User: The target is a PF20097 family protein from Oscillospiraceae, possibly just one domain of it.

Target sequence: MFCPKCNKEMSQGILGGRGYNFFLPKGEKYPKLLSNKILEKKHATLLPPDEYGSWDCAGWPVAFWCHECKMLVADYSHLME

Starting minibinder: GIIIVMQLVDKKDNIEEAEREFLSDAERLIPMLRRQNGMKFKIVEFKFMPFEPDPNLMVFKVKLRRIN

Co-folded model of the target and the binder:
Amino acid sequence: MFCPKCNKEMSQGILGGRGYNFFLPKGEKYPKLLSNKILEKKHATLLPPDEYGSWDCAGWPVAFWCHECKMLVADYSHLME
Amino acid sequence: GIIIVMQLVDKKDNIEEAEREFLSDAERLIPMLRRQNGMKFKIVEFKFMPFEPDPNLMVFKVKLRRIN
Repeated sequence: MFCPKCNKEMSQGILGGRGYNFFLPKGEKYPKLLSNKILEKKHATLLPPDEYGSWDCAGWPVAFWCHECKMLVADYSHLME
Repeated sequence: GIIIVMQLVDKKDNIEEAEREFLSDAERLIPMLRRQNGMKFKIVEFKFMPFEPDPNLMVFKVKLRRIN
């Protein structure tokens, strides 16, 4: 997926969170414990909470992140809204 | 389905211009998604708010809802 602002290829990952919302790069293991220190070691990006961040979901959305534009695109289609 | 688009924007920038640019960028994503996978989306919500972890940032957010 290409960034709609700069047209560069975006980094693929997932959008995680249960009290923390964050983008986790593809290839990183989802942590058992969430802390700012652990997320930094996994090269995650902190994000604002959203209305889905407190749900007990079976899966996390696939997300695309543009580091230059600080833009996120997250696919919540598994929530079937 | 739902797609969420967010951008972190520095409060030092011209926020009104950044808002208009973000909405234009999000609207541009709609034909990109249609071209890539045939999915049609519309914007159903727009919000902006402070970014709690960093008081120098604002968050722009839109929700896209699939219509086909």

Advisor: Every structure and outcome here comes from prediction, with no affinity measured.

User: Should the binder mutation M39E go into affinity maturation?

Advisor: It is optional, as predicted binding is about the same. Neither methionine nor glutamate makes a steady target contact from this loop position, which may explain the indifference. The starting sequence remains the working design.

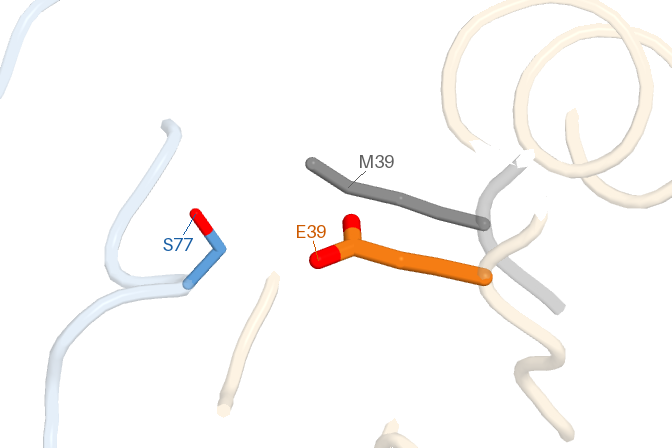
M39E near target Ser77, with the old side chain gray, the new one orange and target residues blue. Here and below, any dashes link polar atoms that lie close in one sampled model; the description keeps to bonds found in a majority of the models.

User: Is the I3H+F22Y+K63S variant a better binder than the working design?

Advisor: No, it is predicted to be far poorer, and no reliable complex emerges. In the working design, binder Ile3 only grazes target Val73, Ala74 and Asp75, helix residue Phe22 rests on target Met71, and Lys63 forms a salt bridge with target Glu51. Serine cannot keep that charge pair, but any of the three mutations could be responsible. All are dropped.

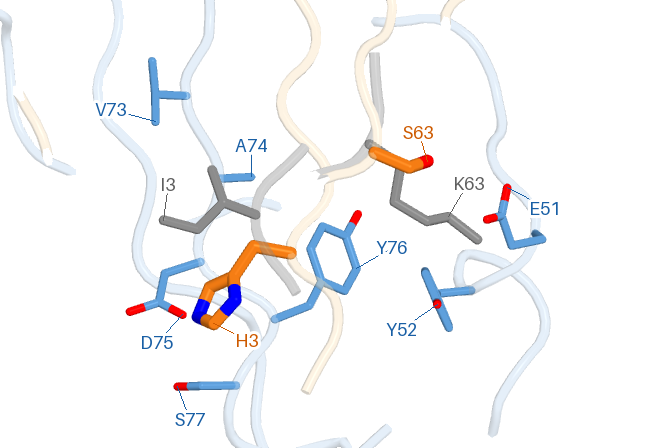
I3H and K63S laid onto the earlier pose, near target Glu51, Tyr52 and Val73 to Ser77.

User: Would F22W+V59I+K63R bind less well than the working design?

Advisor: Yes, the prediction is weaker, so it is set aside. Binder Trp22 loses phenylalanine's contact with target Met71, while Ile59 meets target Pro48 as valine does. Binder Arg63 stays positive but lies against target Tyr52 instead of pairing with Glu51. One salt bridge goes, from binder Glu21 to target Lys5, and another forms, from binder Lys61 to target Asp50. No single cause stands out.

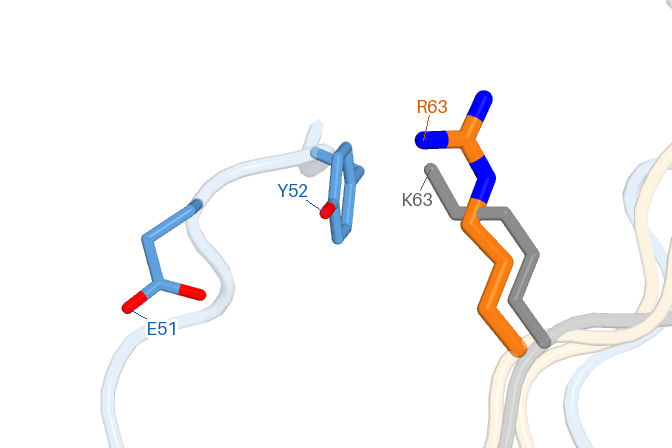
K63R beside target Glu51 and Tyr52.

User: After I2W, how well does the binder bind?

Advisor: Better than before, according to the prediction. In the binder's first strand, Ile2 has a backbone hydrogen bond to target Tyr76 and side-chain contacts with Tyr76 and Glu81. Tryptophan keeps these, reaches target Leu79 and adds a backbone bond to Ser77. Its broad ring probably covers more nonpolar surface. Binder Met39 also meets target Ser77, and binder Lys47 replaces Lys63 as the partner of target Glu51. This becomes the working design.

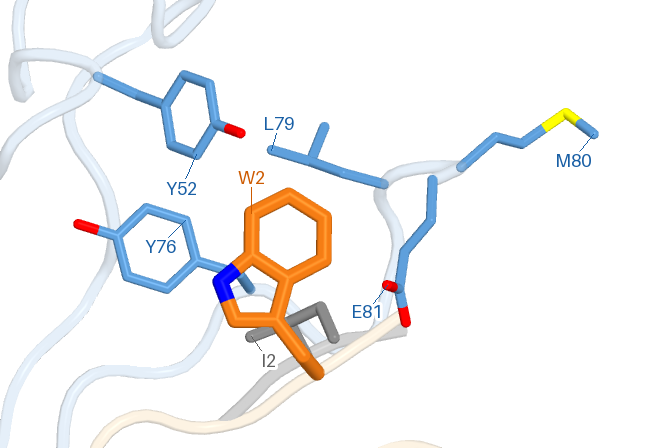
I2W among target Tyr52, Tyr76, Leu79, Met80 and Glu81.

User: Does L8K+N37R+F51D belong in the maturation round?

Advisor: Yes, it brings a large predicted gain. Binder Lys8 keeps leucine's contact with target Trp65 and backbone bond to Lys70, and adds a hydrogen bond to the backbone of target Leu46. Lysine suits such a spot, with a greasy stem and a polar tip. On the binder helix, Arg37 forms a salt bridge with target Asp75, where asparagine has no steady partner.

Binder Asp51 gives up most of phenylalanine's packing against target Leu46, Leu47 and Pro48, but neighbouring binder Glu52 and Pro53 now meet target Pro49 and Leu47, respectively. The credit cannot be divided, and all three mutations join I2W in the working design.

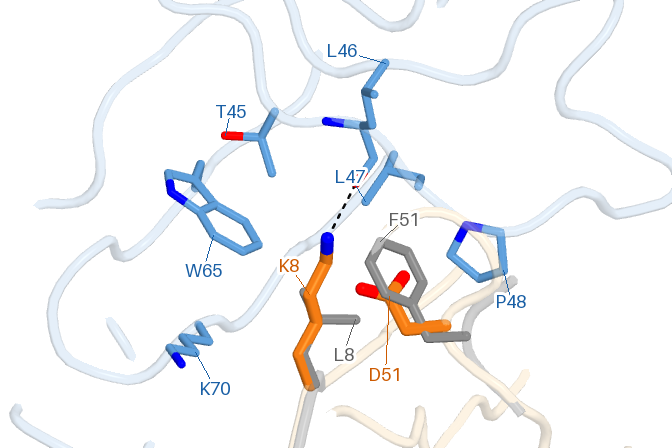
L8K and F51D near target Thr45 to Pro48, Trp65 and Lys70.

User: Does D25Y+E52S+I67T make a better binder?

Advisor: No, a far poorer one in the model, with a shifted pose. Binder Tyr25 still lies against target Pro4, Lys5 and Met71, but lacks aspartate's salt bridge to Lys5. The shorter binder Ser52 loses target Pro49, and loop position 67 has no steady contact either way. Binder Met6 also leaves target Pro48 and Asp50. The lost charge pair may contribute, though it is not isolated. None is kept.

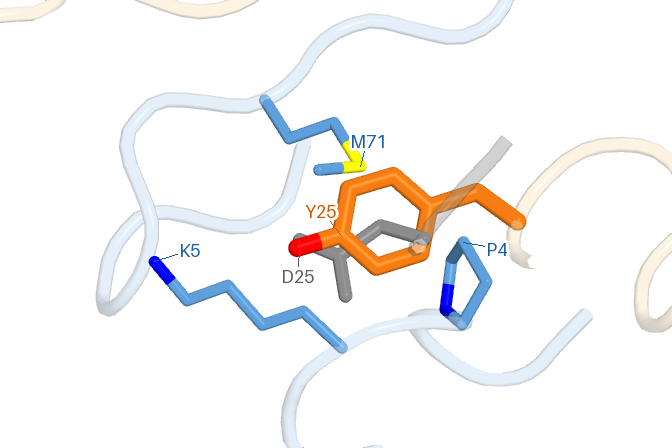
D25Y beside target Pro4, Lys5 and Met71.

User: Would M6Q+D25Y+E52S bind less well than the working design?

Advisor: Yes, far less well by prediction, with no dependable pose. Binder Met6, in the first strand, normally nestles against target Pro48, Asp50 and Leu72, and glutamine puts a polar amide there. D25Y and E52S also appear in the previous variant, so M6Q cannot be singled out. The working design stands.

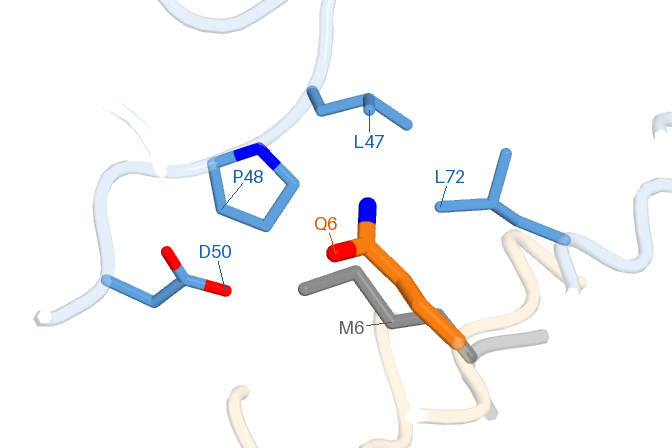
M6Q laid onto the earlier pose, near target Leu47, Pro48, Asp50 and Leu72.

User: How well does it bind after L57Y?

Advisor: Much less well, the model suggests. Leu57, in the binder's fourth strand, hardly reaches target Lys70, whereas tyrosine presses against it. However, binder Met6 loses its packing on target Pro48 and Leu72, and binder Ile4 loses target Tyr52. The bulkier ring may unsettle the first strand's fit, outweighing new contacts elsewhere. Leucine stays.

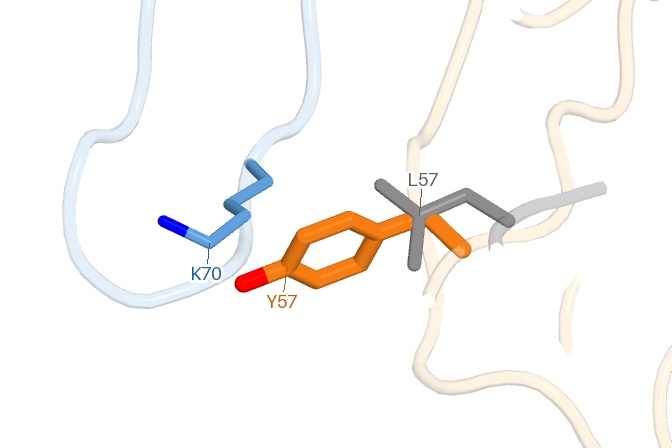
L57Y beside target Lys70.

User: Should M58N go into maturation?

Advisor: No, it is predicted to weaken binding. Neither residue steadily touches the target from this fourth-strand position. Binder Lys63 loses a salt bridge to target Glu81 while binder Lys47 gains one to target Glu51, which hardly explains the result. Asparagine tends to be unfavorable in strands, so the cost may lie in the binder's fold.

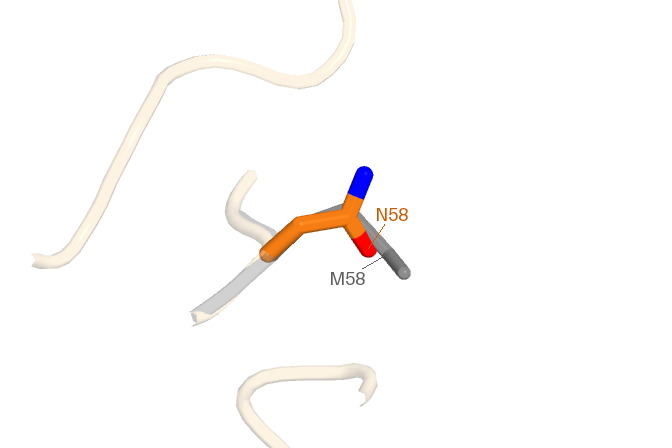
M58N, with no target residue close enough to draw.

User: Is the variant with only M6Q better than the working design?

Advisor: No, its predicted binding is far poorer. Binder Gln6 keeps the backbone bond and packing with target Leu72, but loses Pro48 and Asp50. Binder Met49 also leaves target Pro48, and binder Lys61 no longer pairs with target Glu51. Glutamine is similar to methionine in length, so polarity is the likely problem between a proline and a leucine. Met6 stays.

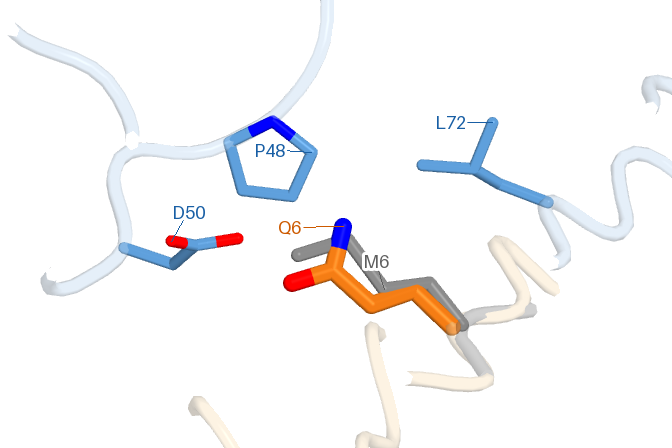
M6Q near target Pro48, Asp50 and Leu72.

User: Would M6Q+D25Y+E45Q bind less well?

Advisor: Yes, much less well in the prediction, and the pose moves. Binder Gln6 retains only its backbone bond to target Leu72, and binder Tyr25 again cannot form the salt bridge to target Lys5. E45Q removes a negative charge near target Glu51, and the glutamine meets target Phe23 and Pro25, but binder Lys8 loses target Leu46 and Trp65. Any relief from repulsion seems too small to compensate, and the variant is dropped.

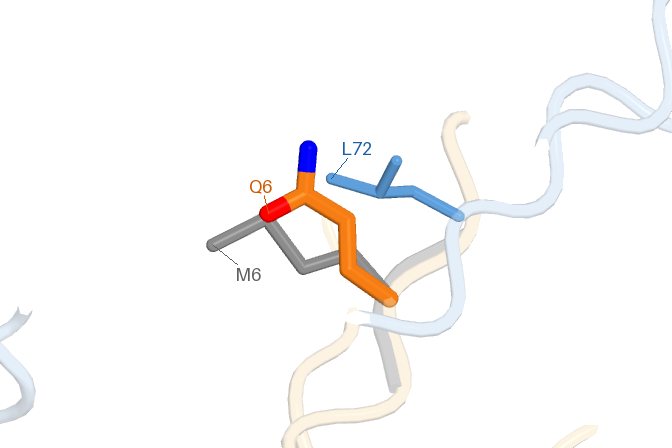
M6Q near target Leu72, with the old binder laid onto the new pose.

User: After L29Q, how well does it bind?

Advisor: Predicted binding falls sharply, and no trustworthy pose remains. Leu29 on the binder helix lies against target Pro4 and Val73. Both are nonpolar, so an amide there would probably shed water without finding hydrogen-bond partners. Leucine is retained.

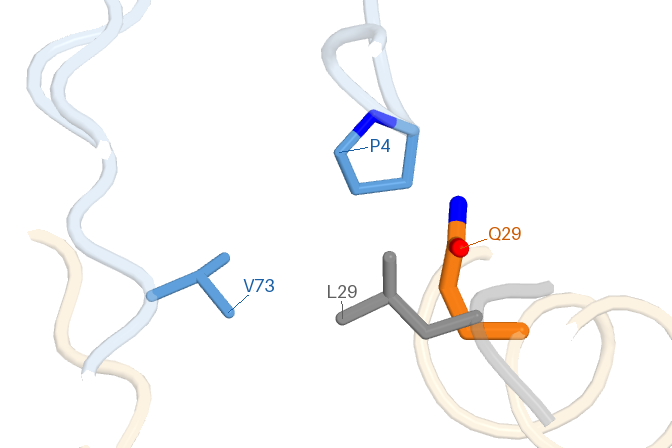
L29Q laid onto the earlier pose, beside target Pro4 and Val73.

User: Is I3N worth including in maturation?

Advisor: No, it is expected to undermine binding severely, and the complex cannot be placed reliably. Binder Ile3 only brushes target Val73, Ala74 and Asp75, so direct contacts explain little. Its branched, nonpolar side chain may stabilize the strand that pairs with the target. That would also fit the earlier variant containing I3H, although that has other mutations.

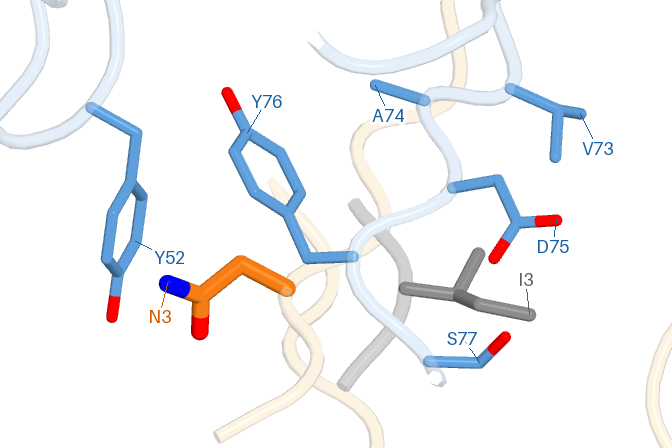
I3N laid onto the earlier pose, near target Tyr52 and Val73 to Ser77.

User: Is the K63N version a better binder?

Advisor: No, it is modelled as far poorer and is not kept. In the working design, binder Lys63 hydrogen-bonds to target Tyr52 and forms a salt bridge with Glu81. Short, neutral asparagine loses both, and binder Met6 slips off target Pro48. Reach and charge probably matter, though the earlier variant containing K63R leaves it doubtful that any long, positive side chain will do.

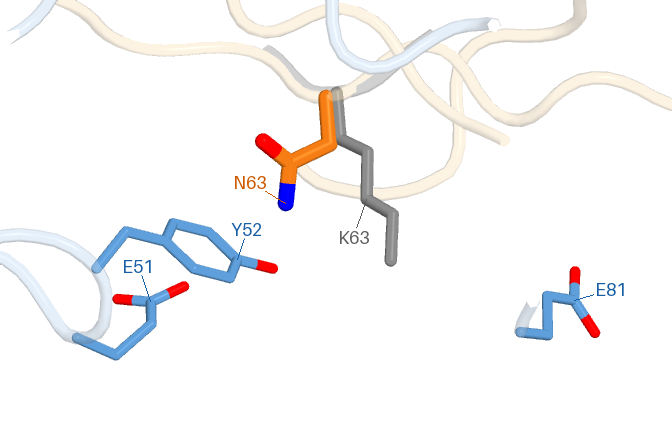
K63N near target Glu51, Tyr52 and Glu81.

User: Would M6Q+E45Q+L57Y bind less well than the working design?

Advisor: Yes, it is predicted to be weaker and is passed over. Binder Gln6 holds target Leu72 but loses Pro48 and Asp50, binder Tyr57 leans on target Lys70, and binder Gln45 just skims target Tyr52. The salt bridge from binder Lys61 to target Glu51 disappears. The drop is smaller than with M6Q or L57Y alone, so the effects do not simply add. Removing Glu45's charge might help, but E45Q is not tested alone.

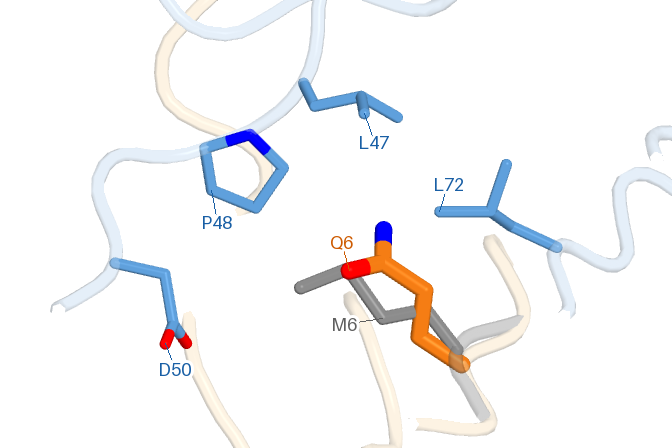
M6Q among target Leu47, Pro48, Asp50 and Leu72.

User: How well does it bind after I4L+F41L+R65T?

Advisor: Far less well, by prediction. Binder Leu4 keeps the backbone bond to target Ala74 and contact with Tyr76, but trades packing on Tyr52 for Ala74. Binder Leu41 loses phenylalanine's faint contact with target Ser77, and binder Thr65 loses arginine's salt bridge to target Glu81. Altered shape and lost charge may both contribute, and none of the three is kept.

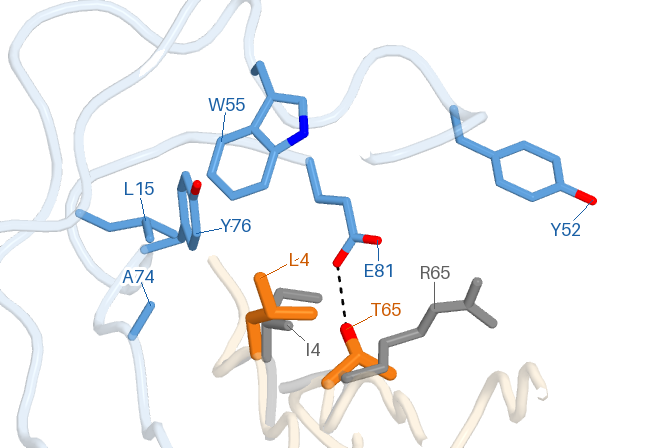
I4L and R65T near target Tyr52, Trp55, Ala74, Tyr76 and Glu81.

User: Which design is best overall, and what does this target want?

Advisor: The best carries I2W+L8K+N37R+F51D, with a confidently modelled interface and far better predicted binding than the start.

Final sequence: GWIIVMQKVDKKDNIEEAEREFLSDAERLIPMLRRQRGMKFKIVEFKFMPDEPDPNLMVFKVKLRRIN

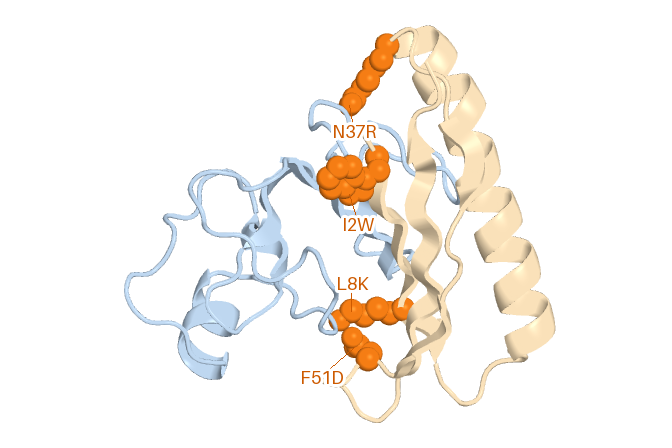
The final complex, with the target pale blue, the binder pale orange and the mutated side chains as orange spheres.

The predictions favor a binder strand whose positions 2, 4, 6 and 8 pair with the target backbone from Ser77 back to Lys70. They favor a large aromatic at 2 against target Tyr76 and Leu79, isoleucine at 3 and probably 4, and methionine at 6 between target Pro48 and Leu72. On the binder helix, they favor nonpolar Leu29 against target Pro4 and Val73.

Around this core they favor complementary charges: binder Lys63 and Arg65 toward target Glu81, binder Arg37 toward target Asp75, and binder Asp25 toward target Lys5. Of these, only Lys63 is tested alone, and Lys8 and Asp51 are likewise supported only in combination.

They disfavor polar amides at binder positions 3, 6 and 29, asparagine at 58 or 63, and tyrosine at 57, even though it adds a contact.